# Designing a minibinder against a VRR-NUC domain-containing protein

The site on this VRR-NUC domain-containing protein mixes greasy side chains, charged groups and stretches of polar backbone, spread over strands, loops and a helix. The chemical problem is to cover the greasy parts without stripping polar groups of their water and offering nothing in return. A computer model supplies all the structures and binding outcomes here; none comes from a laboratory measurement.

The target sequence is: MAAEKNFENRVKAYLKSKGVWYIKYWGGARFTKSGIPDLLACVNGKFVAIELKAPNGKPSELQLYTIEQIKKAGGKAFVLYPKDFNKFKEWMEHEM

The starting binder, 66 residues in three helices, is: MTYEELMEELEELEKEAKNEAQKSMAKGAKVLFKIMYEFGDSLSDEEIISLLLALPKMNKEINKKQ

Co-folded model of the target and the binder:
Amino acid sequence: MAAEKNFENRVKAYLKSKGVWYIKYWGGARFTKSGIPDLLACVNGKFVAIELKAPNGKPSELQLYTIEQIKKAGGKAFVLYPKDFNKFKEWMEHEM
Amino acid sequence: MTYEELMEELEELEKEAKNEAQKSMAKGAKVLFKIMYEFGDSLSDEEIISLLLALPKMNKEINKKQ
Repeated sequence: MAAEKNFENRVKAYLKSKGVWYIKYWGGARFTKSGIPDLLACVNGKFVAIELKAPNGKPSELQLYTIEQIKKAGGKAFVLYPKDFNKFKEWMEHEM
Repeated sequence: MTYEELMEELEELEKEAKNEAQKSMAKGAKVLFKIMYEFGDSLSDEEIISLLLALPKMNKEINKKQ
């Protein structure tokens, strides 16, 4: 809980520092059950959806299904753990 | 974050949009979250996902025209 929020804050700070256009996670019971990824970004015209997880967190079956559906629709989507944050930053900078 | 705060954020993001894909995504997100707010208890997971998928589909369509 606290670890995931701390990671979310680090990711948001990074995205803001690079001027990345994104819609942040909307918390609430309805959205928690929906499987919608925490961050929805538009990077170089492409839809990018990011599900943030604490190191010990696991995405739900619905979250994984949603990620696959986004990919099939032509977007990018993935689960992001803190251990992969540096790889994510490198990827983002190549896509920008 | 409240619904009102989210909608304010989306209005600002629409104003800040630098291209048609971002503008489309802001407009589509406002529709998506309004529908989820008003009717979410009546929507299945598949219906919610279908609404969400309008965003990547529209961005793909916009990119094809560029």

Each trial changes the template, meaning the best design so far, and is judged against it.

1. Binder P56, in helix 3, rests on target F47 and A73. If we swap in P56V, does the binder hold the target any differently? Yes, it is predicted to hold better, and this becomes the template. Valine keeps those contacts and adds target I70, while binder N59 gains hydrogen bonds to the backbone of target G45 and F47. Valine probably fits this greasy patch more fully, and it restores a backbone NH that proline denies the helix.

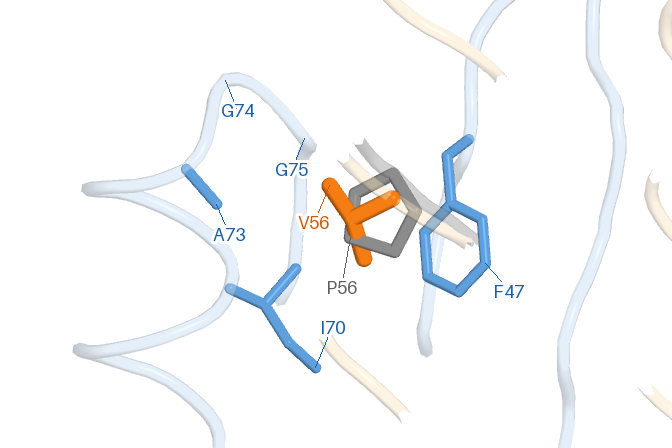
P56V beside target F47, I70 and A73, with the old side chain gray, the new one orange and target residues blue. These views use one predicted model apiece and draw its polar contacts as dashes; the text counts only contacts that most of the models share.

2. In binder helix 3, I48 touches target I36, L52 touches I36 and I70, and N63 hydrogen-bonds to the G45 backbone. Does I48M/L52M/N63Y improve or worsen binding? It greatly worsens predicted binding. Binder M48 shifts to target S34, M52 adds L40 and F47, and Y63 lies against G45 and K46 without the hydrogen bond. Losing that bond or introducing floppier side chains may outweigh the wider contact, but the changes cannot be separated.

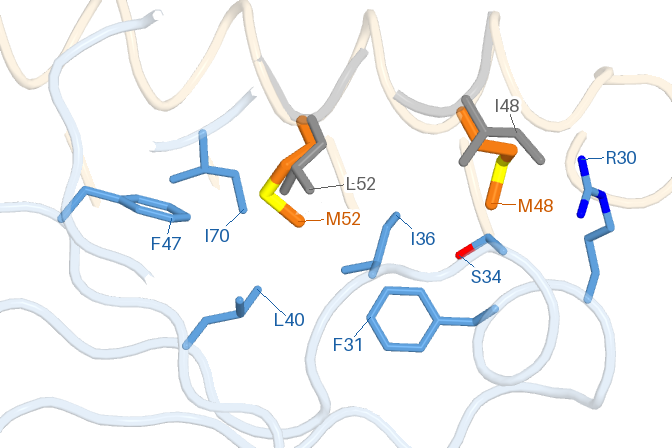
L52M and I48M near target S34, I36, L40, F47 and I70.

3. Binder Y37, in helix 2, lies against target F31 and makes a backbone hydrogen bond with R30. If Y37R were made, would binding suffer? Yes, the model expects it to. The arginine touches target W26 and keeps neither earlier contact. An aromatic ring probably suits this loop better than a positive charge close to the target's own R30.

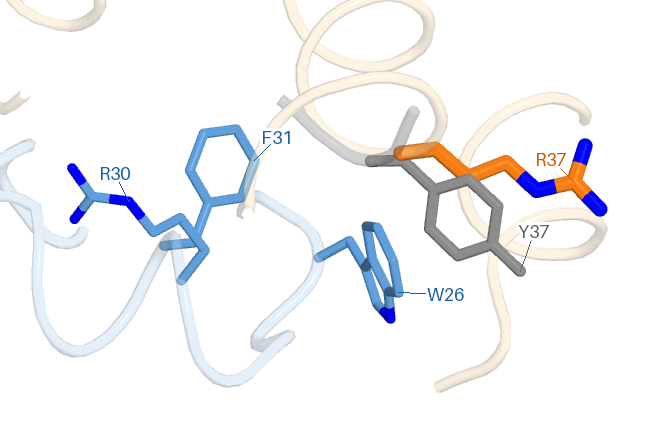
Y37R with target W26, R30 and F31.

4. Binder A21, in helix 2, touches target G45. Does the A21Q variant grip any differently? Yes, its computed grip is better, and Q21 joins the template. Glutamine still meets target G45, and binder M25 picks up target I23. A longer polar side chain may cover this loop better while tolerating water, though no new hydrogen bond appears to explain the gain.

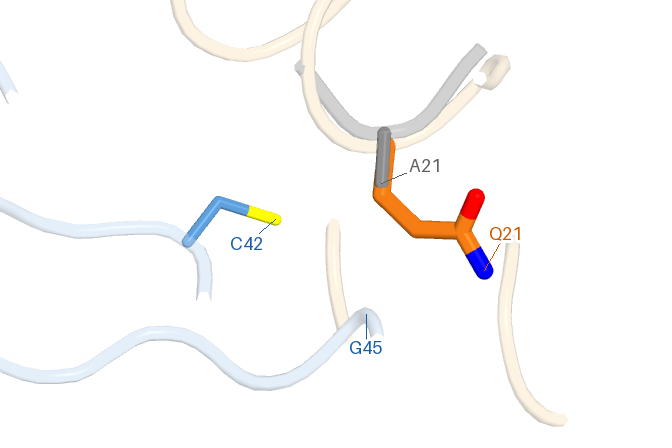
A21Q beside target C42 and G45.

5. Binder A29, in helix 2, only grazes target I23. Is A29M a help or a hindrance? Neither; it looks neutral in the prediction, so the template stands. Methionine reaches target W21, I23 and L40, and binder helix 1 gains contacts, but binder M25 loses target I23. The two methionines may be competing for the same surface.

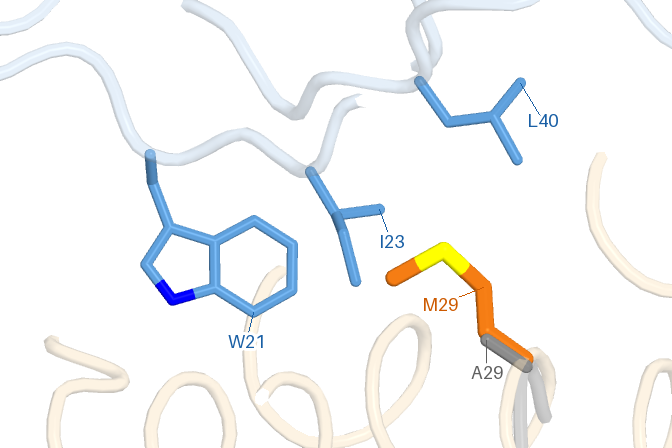
A29M with target W21, I23 and L40.

6. Binder V56 sits against target F47, I70 and A73. Would binding suffer with V56A? Yes, predicted binding falls sharply, and the model cannot place the binder reliably. Alanine favors helices but lacks valine's branches, so the likely cause is an unfilled hydrophobic space. This suggests that removing proline is only part of valine's advantage.

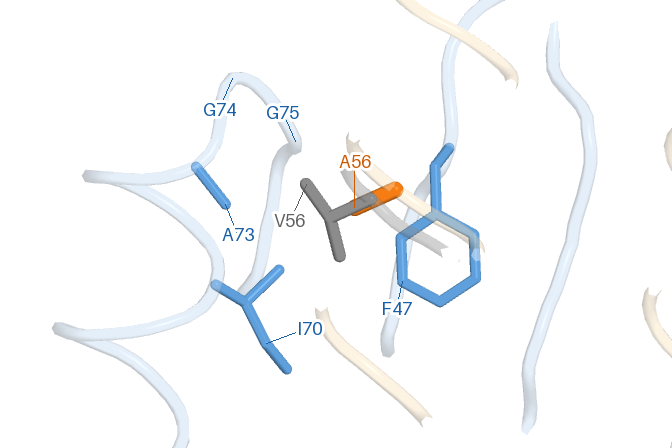
V56A beside target F47, I70 and A73.

7. Binder M1 touches target W26 and makes a backbone hydrogen bond with it, Y37 makes one with target R30, and V56 meets the F47 patch. If we swap in M1I/Y37W/V56L, does the hold change? Yes, the predicted hold is far weaker, with no trustworthy arrangement of the complex. All three replacements are hydrophobic, so shape may be the trouble, but no single change can be blamed.

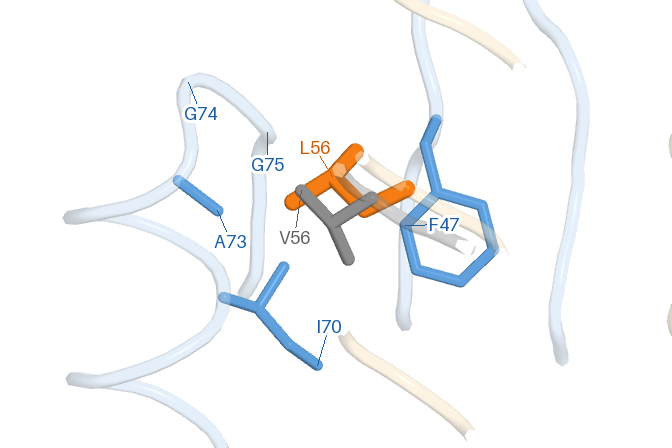
V56L near target F47, I70 and A73.

8. Binder M1, at the start of the chain, has its side-chain contact and backbone bond with target W26. Does M1W alone improve or worsen binding? It worsens computed binding greatly and leaves the binder's position uncertain. Two tryptophans can stack in principle, but the rigid ring may not fit where flexible methionine does. Without reliable contacts, that remains a guess.

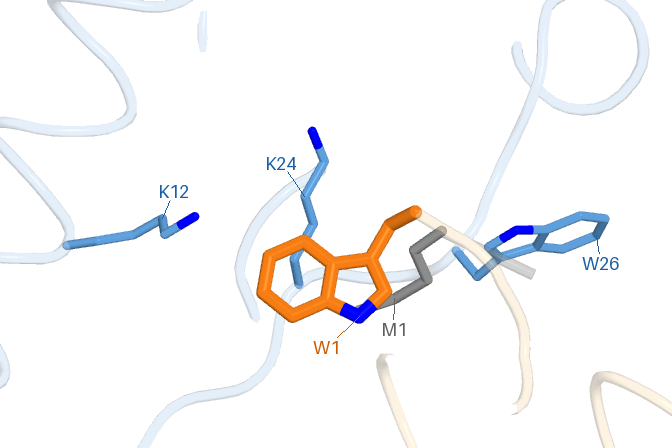
M1W with target K12, K24 and W26.

9. Binder M25, in helix 2, contacts target W21, I23, L40, A41, C42 and F47. If M25A were made, would binding suffer? Yes, severely in the prediction, and no dependable complex emerges. Methionine can bend along this hydrophobic face of the target's strands, whereas alanine probably leaves a cavity at the heart of the interface.

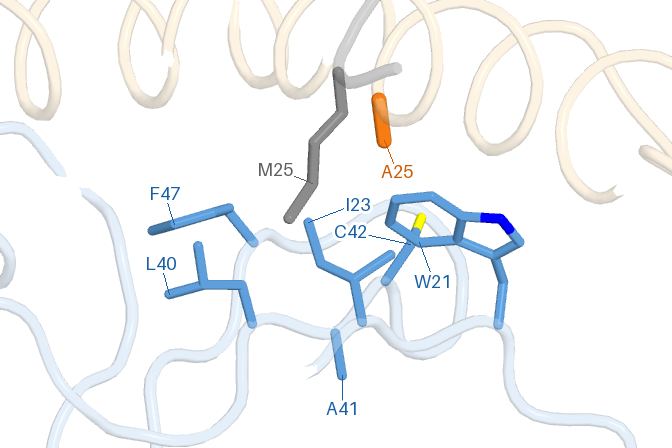
M25A among target W21, I23, L40, A41, C42 and F47.

10. Binder Q21 touches target G45, K34 has no lasting target contact, and L55 just brushes target F47. Does Q21L/K34R/L55I hold on any differently? Yes, it is predicted to lose much of its hold, and its placement is unresolved. Leucine removes a polar group at the rim and isoleucine is less comfortable in a helix, but the modest original contacts do not explain so large a loss.

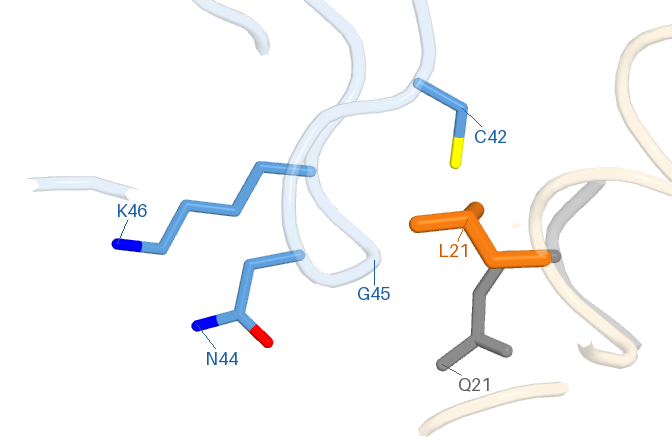
Q21L, with the variant laid onto the earlier design's pose, near target C42, N44, G45 and K46.

11. Binder L53, in helix 3, leans on Q69 and I70 of the target's helix. Does L53E strengthen or weaken binding to the target? It weakens it greatly, according to the model, which finds no convincing way to dock the variant. Glutamate could in principle hydrogen-bond with target Q69, but putting a charge against I70 probably costs too much lost hydration and removes a hydrophobic contact.

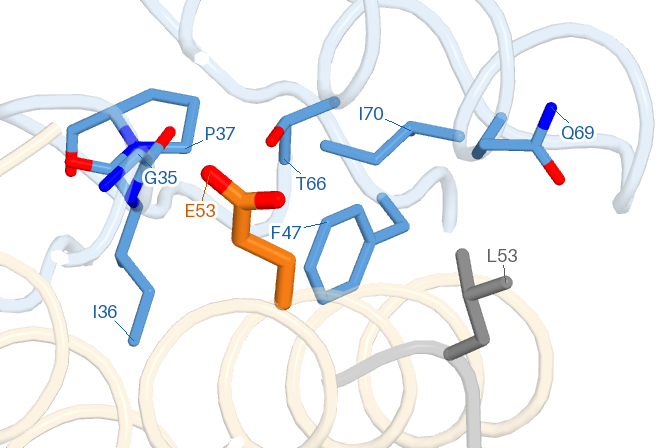
L53E, with the variant laid onto the earlier design's pose, near target T66, Q69 and I70.

12. Binder Q21 meets target G45, Q22 lies on W21 and C42, and N59 touches F47 and hydrogen-bonds to the G45 and F47 backbone. Would Q21L/Q22D/N59K hurt binding? Yes, the predicted loss is large, with no reliable docking. Lysine cannot both donate and accept hydrogen bonds as asparagine's amide does, and aspartate brings charge to a greasy surface. Either could contribute, as could the leucine.

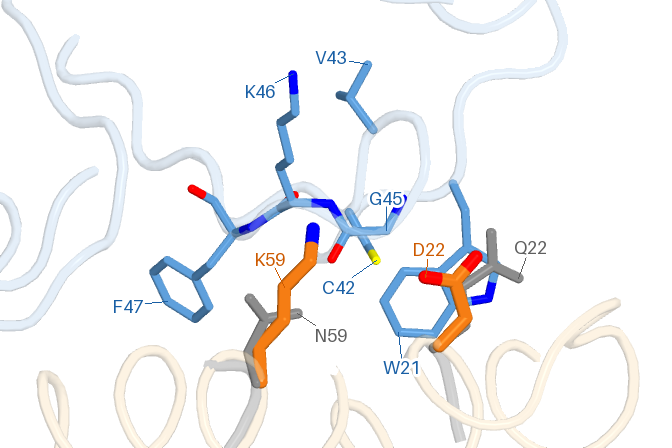
N59K and Q22D, with the variant laid onto the earlier design's pose, near target W21, C42, G45 and F47.

13. Binder A26, in helix 2, sits against target W21. If we swap in A26E, does the binder hold differently? Yes, its modelled hold is much weaker. Glutamate still touches target W21 and binder L55 gains F47, but binder M25 loses target I23 and binder E46 loses Y65. A larger, charged side chain beside the tryptophan probably disturbs how the helices settle.

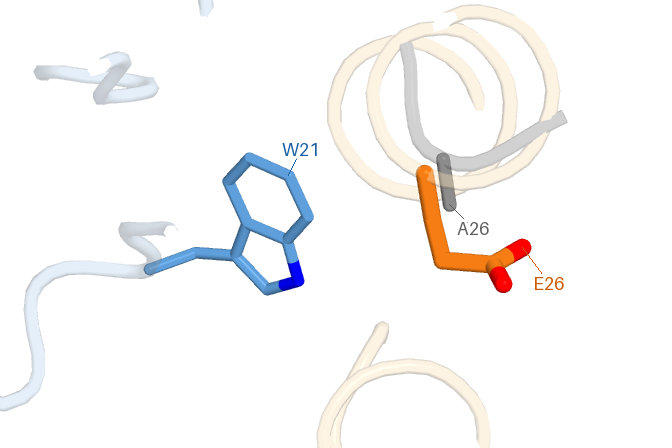
A26E beside target W21.

14. Binder M1 engages target W26, Q22 covers W21 and C42, and V56 meets F47, I70 and A73. Does M1R/Q22E/V56S improve or worsen binding? Predicted binding is much worse, and the geometry of the complex is uncertain. Each change adds polarity against a largely nonpolar partner. Since shrinking binder V56 is enough to do harm in trial 6, serine is a plausible contributor.

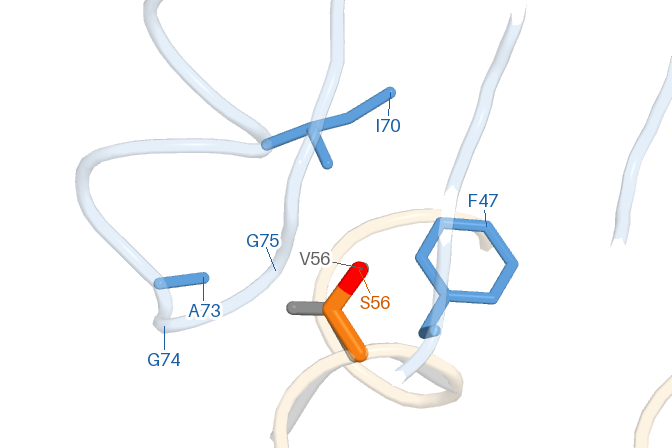
V56S near target F47, I70 and A73.

15. Binder Q21 and Q22 cover target G45, W21 and C42, and V56 occupies the F47 patch. If Q21G/Q22S/V56L were made, would binding suffer? Yes, heavily by the model's estimate, with no credible placement. Glycine and serine offer less surface and may loosen helix 2. Leucine at binder position 56 appears again, as in trial 7, but it is not tested alone.

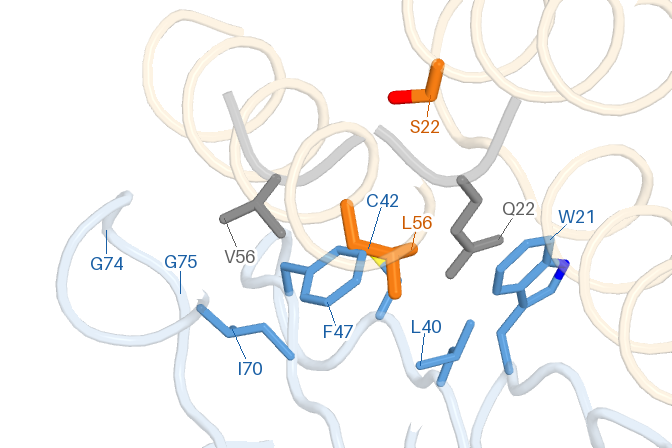
V56L and Q22S, with the variant laid onto the earlier design's pose, near target W21, C42, F47 and I70.

16. In binder helix 1, L6 skims target K24 and E9 has no consistent partner; in helix 2, F33 touches target Y25. Does L6Y/E9Y/F33E change the hold? Yes, it is predicted to hold better and becomes the template. Binder Y6 lies on target Y25 and W26 and hydrogen-bonds to the K24 and W26 backbone. Binder Y9 touches target K24 and also bonds to its backbone, while E33 meets W26. Elsewhere, binder D41 gains a bond to the target F31 backbone, though binder L10 and M25 lose target I23. Tyrosine can cover surface and satisfy exposed backbone at once, a plausible reason for the gain, but the credit belongs to the three changes together.

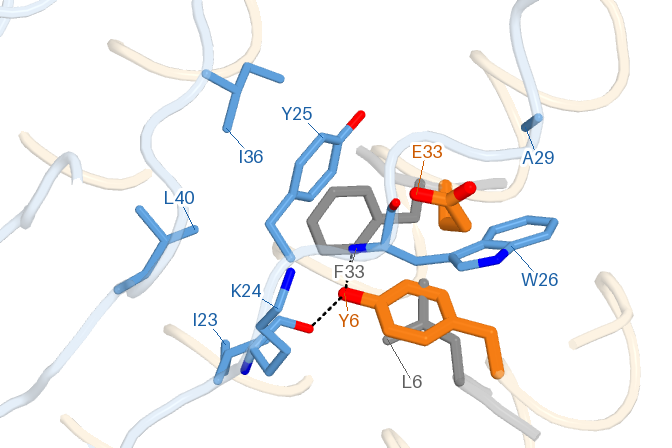
L6Y and F33E with target K24, Y25 and W26.

17. Binder Q21 touches target G45, V56 meets F47, I70 and A73, and D41 contacts R30 and F31 while hydrogen-bonding to the F31 and T32 backbone. Does Q21M/D41Y/V56M help or harm binding? It does great harm to computed binding. Binder M21 moves to target C42 and F47, M56 meets L40 and F47, and Y41 finds no stable partner. Binder G40 and L43 also lose their backbone bonds to target R30. The binder seems to shift and release that loop, though which change drives this is unknown.

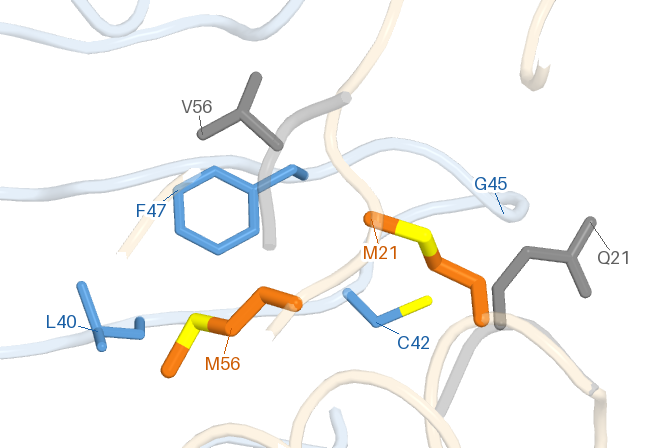
V56M and Q21M, with the old binder laid onto the new pose, near target L40, C42, G45 and F47.

18. Binder N63, in helix 3, hydrogen-bonds to the backbone of target G45. Would binding suffer with N63A? Yes, it is predicted to weaken. Alanine still touches target G45 but cannot make the side-chain bond, and binder N59 loses its own bond to G45 as well. The two asparagines probably support each other in holding this loop.

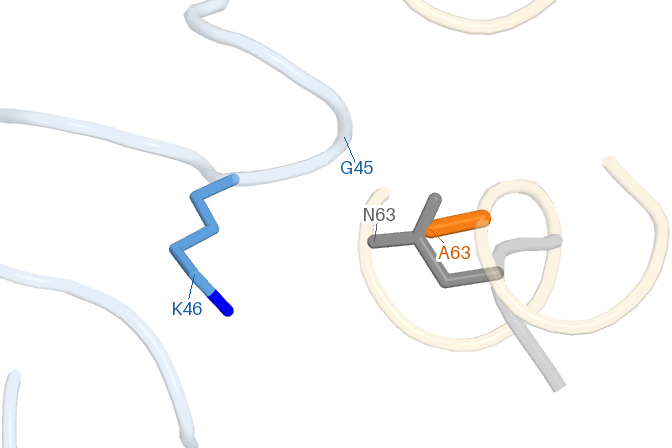
N63A beside target G45 and K46.

The best design is the template from trial 16, carrying L6Y/E9Y/A21Q/F33E/P56V. It is predicted to bind far better than the start, with a confidently modelled interface.

Its sequence is: MTYEEYMEYLEELEKEAKNEQQKSMAKGAKVLEKIMYEFGDSLSDEEIISLLLALVKMNKEINKKQ

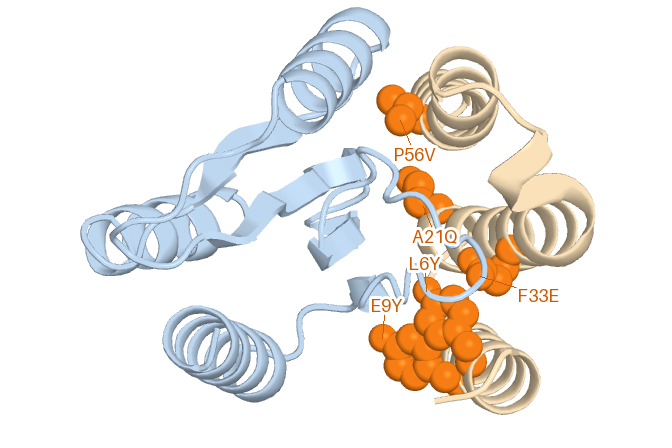
The whole final complex, with the target pale blue, the binder pale orange and side chains that differ from the start as orange spheres.

What does this target want from a binder? At the center, the predictions favor well-fitted hydrophobic side chains: binder M25 against target W21, L40, C42 and F47, binder V56 against F47, I70 and A73, and binder L53 against I70. Binder position 26, beside target W21, is better as alanine than as glutamate.

At the edges, they favor partners for the target's backbone. Binder N59 and N63 serve the G45 loop, with Q21 alongside. Binder Y6 and Y9, introduced together with E33, serve the stretch from target K24 to W26, and binder D41 serves F31 and T32, though its role is not tested alone.

The predictions argue against shrinking binder M25 or V56 to alanine, putting a negative charge at binder position 26 or 53, removing the amide at 63, and using tryptophan at 1 or arginine at 37. Extra hydrophobic contact, as with A29M, need not improve predicted binding; the favored design has a snug nonpolar center and hydrogen bonds around its rim.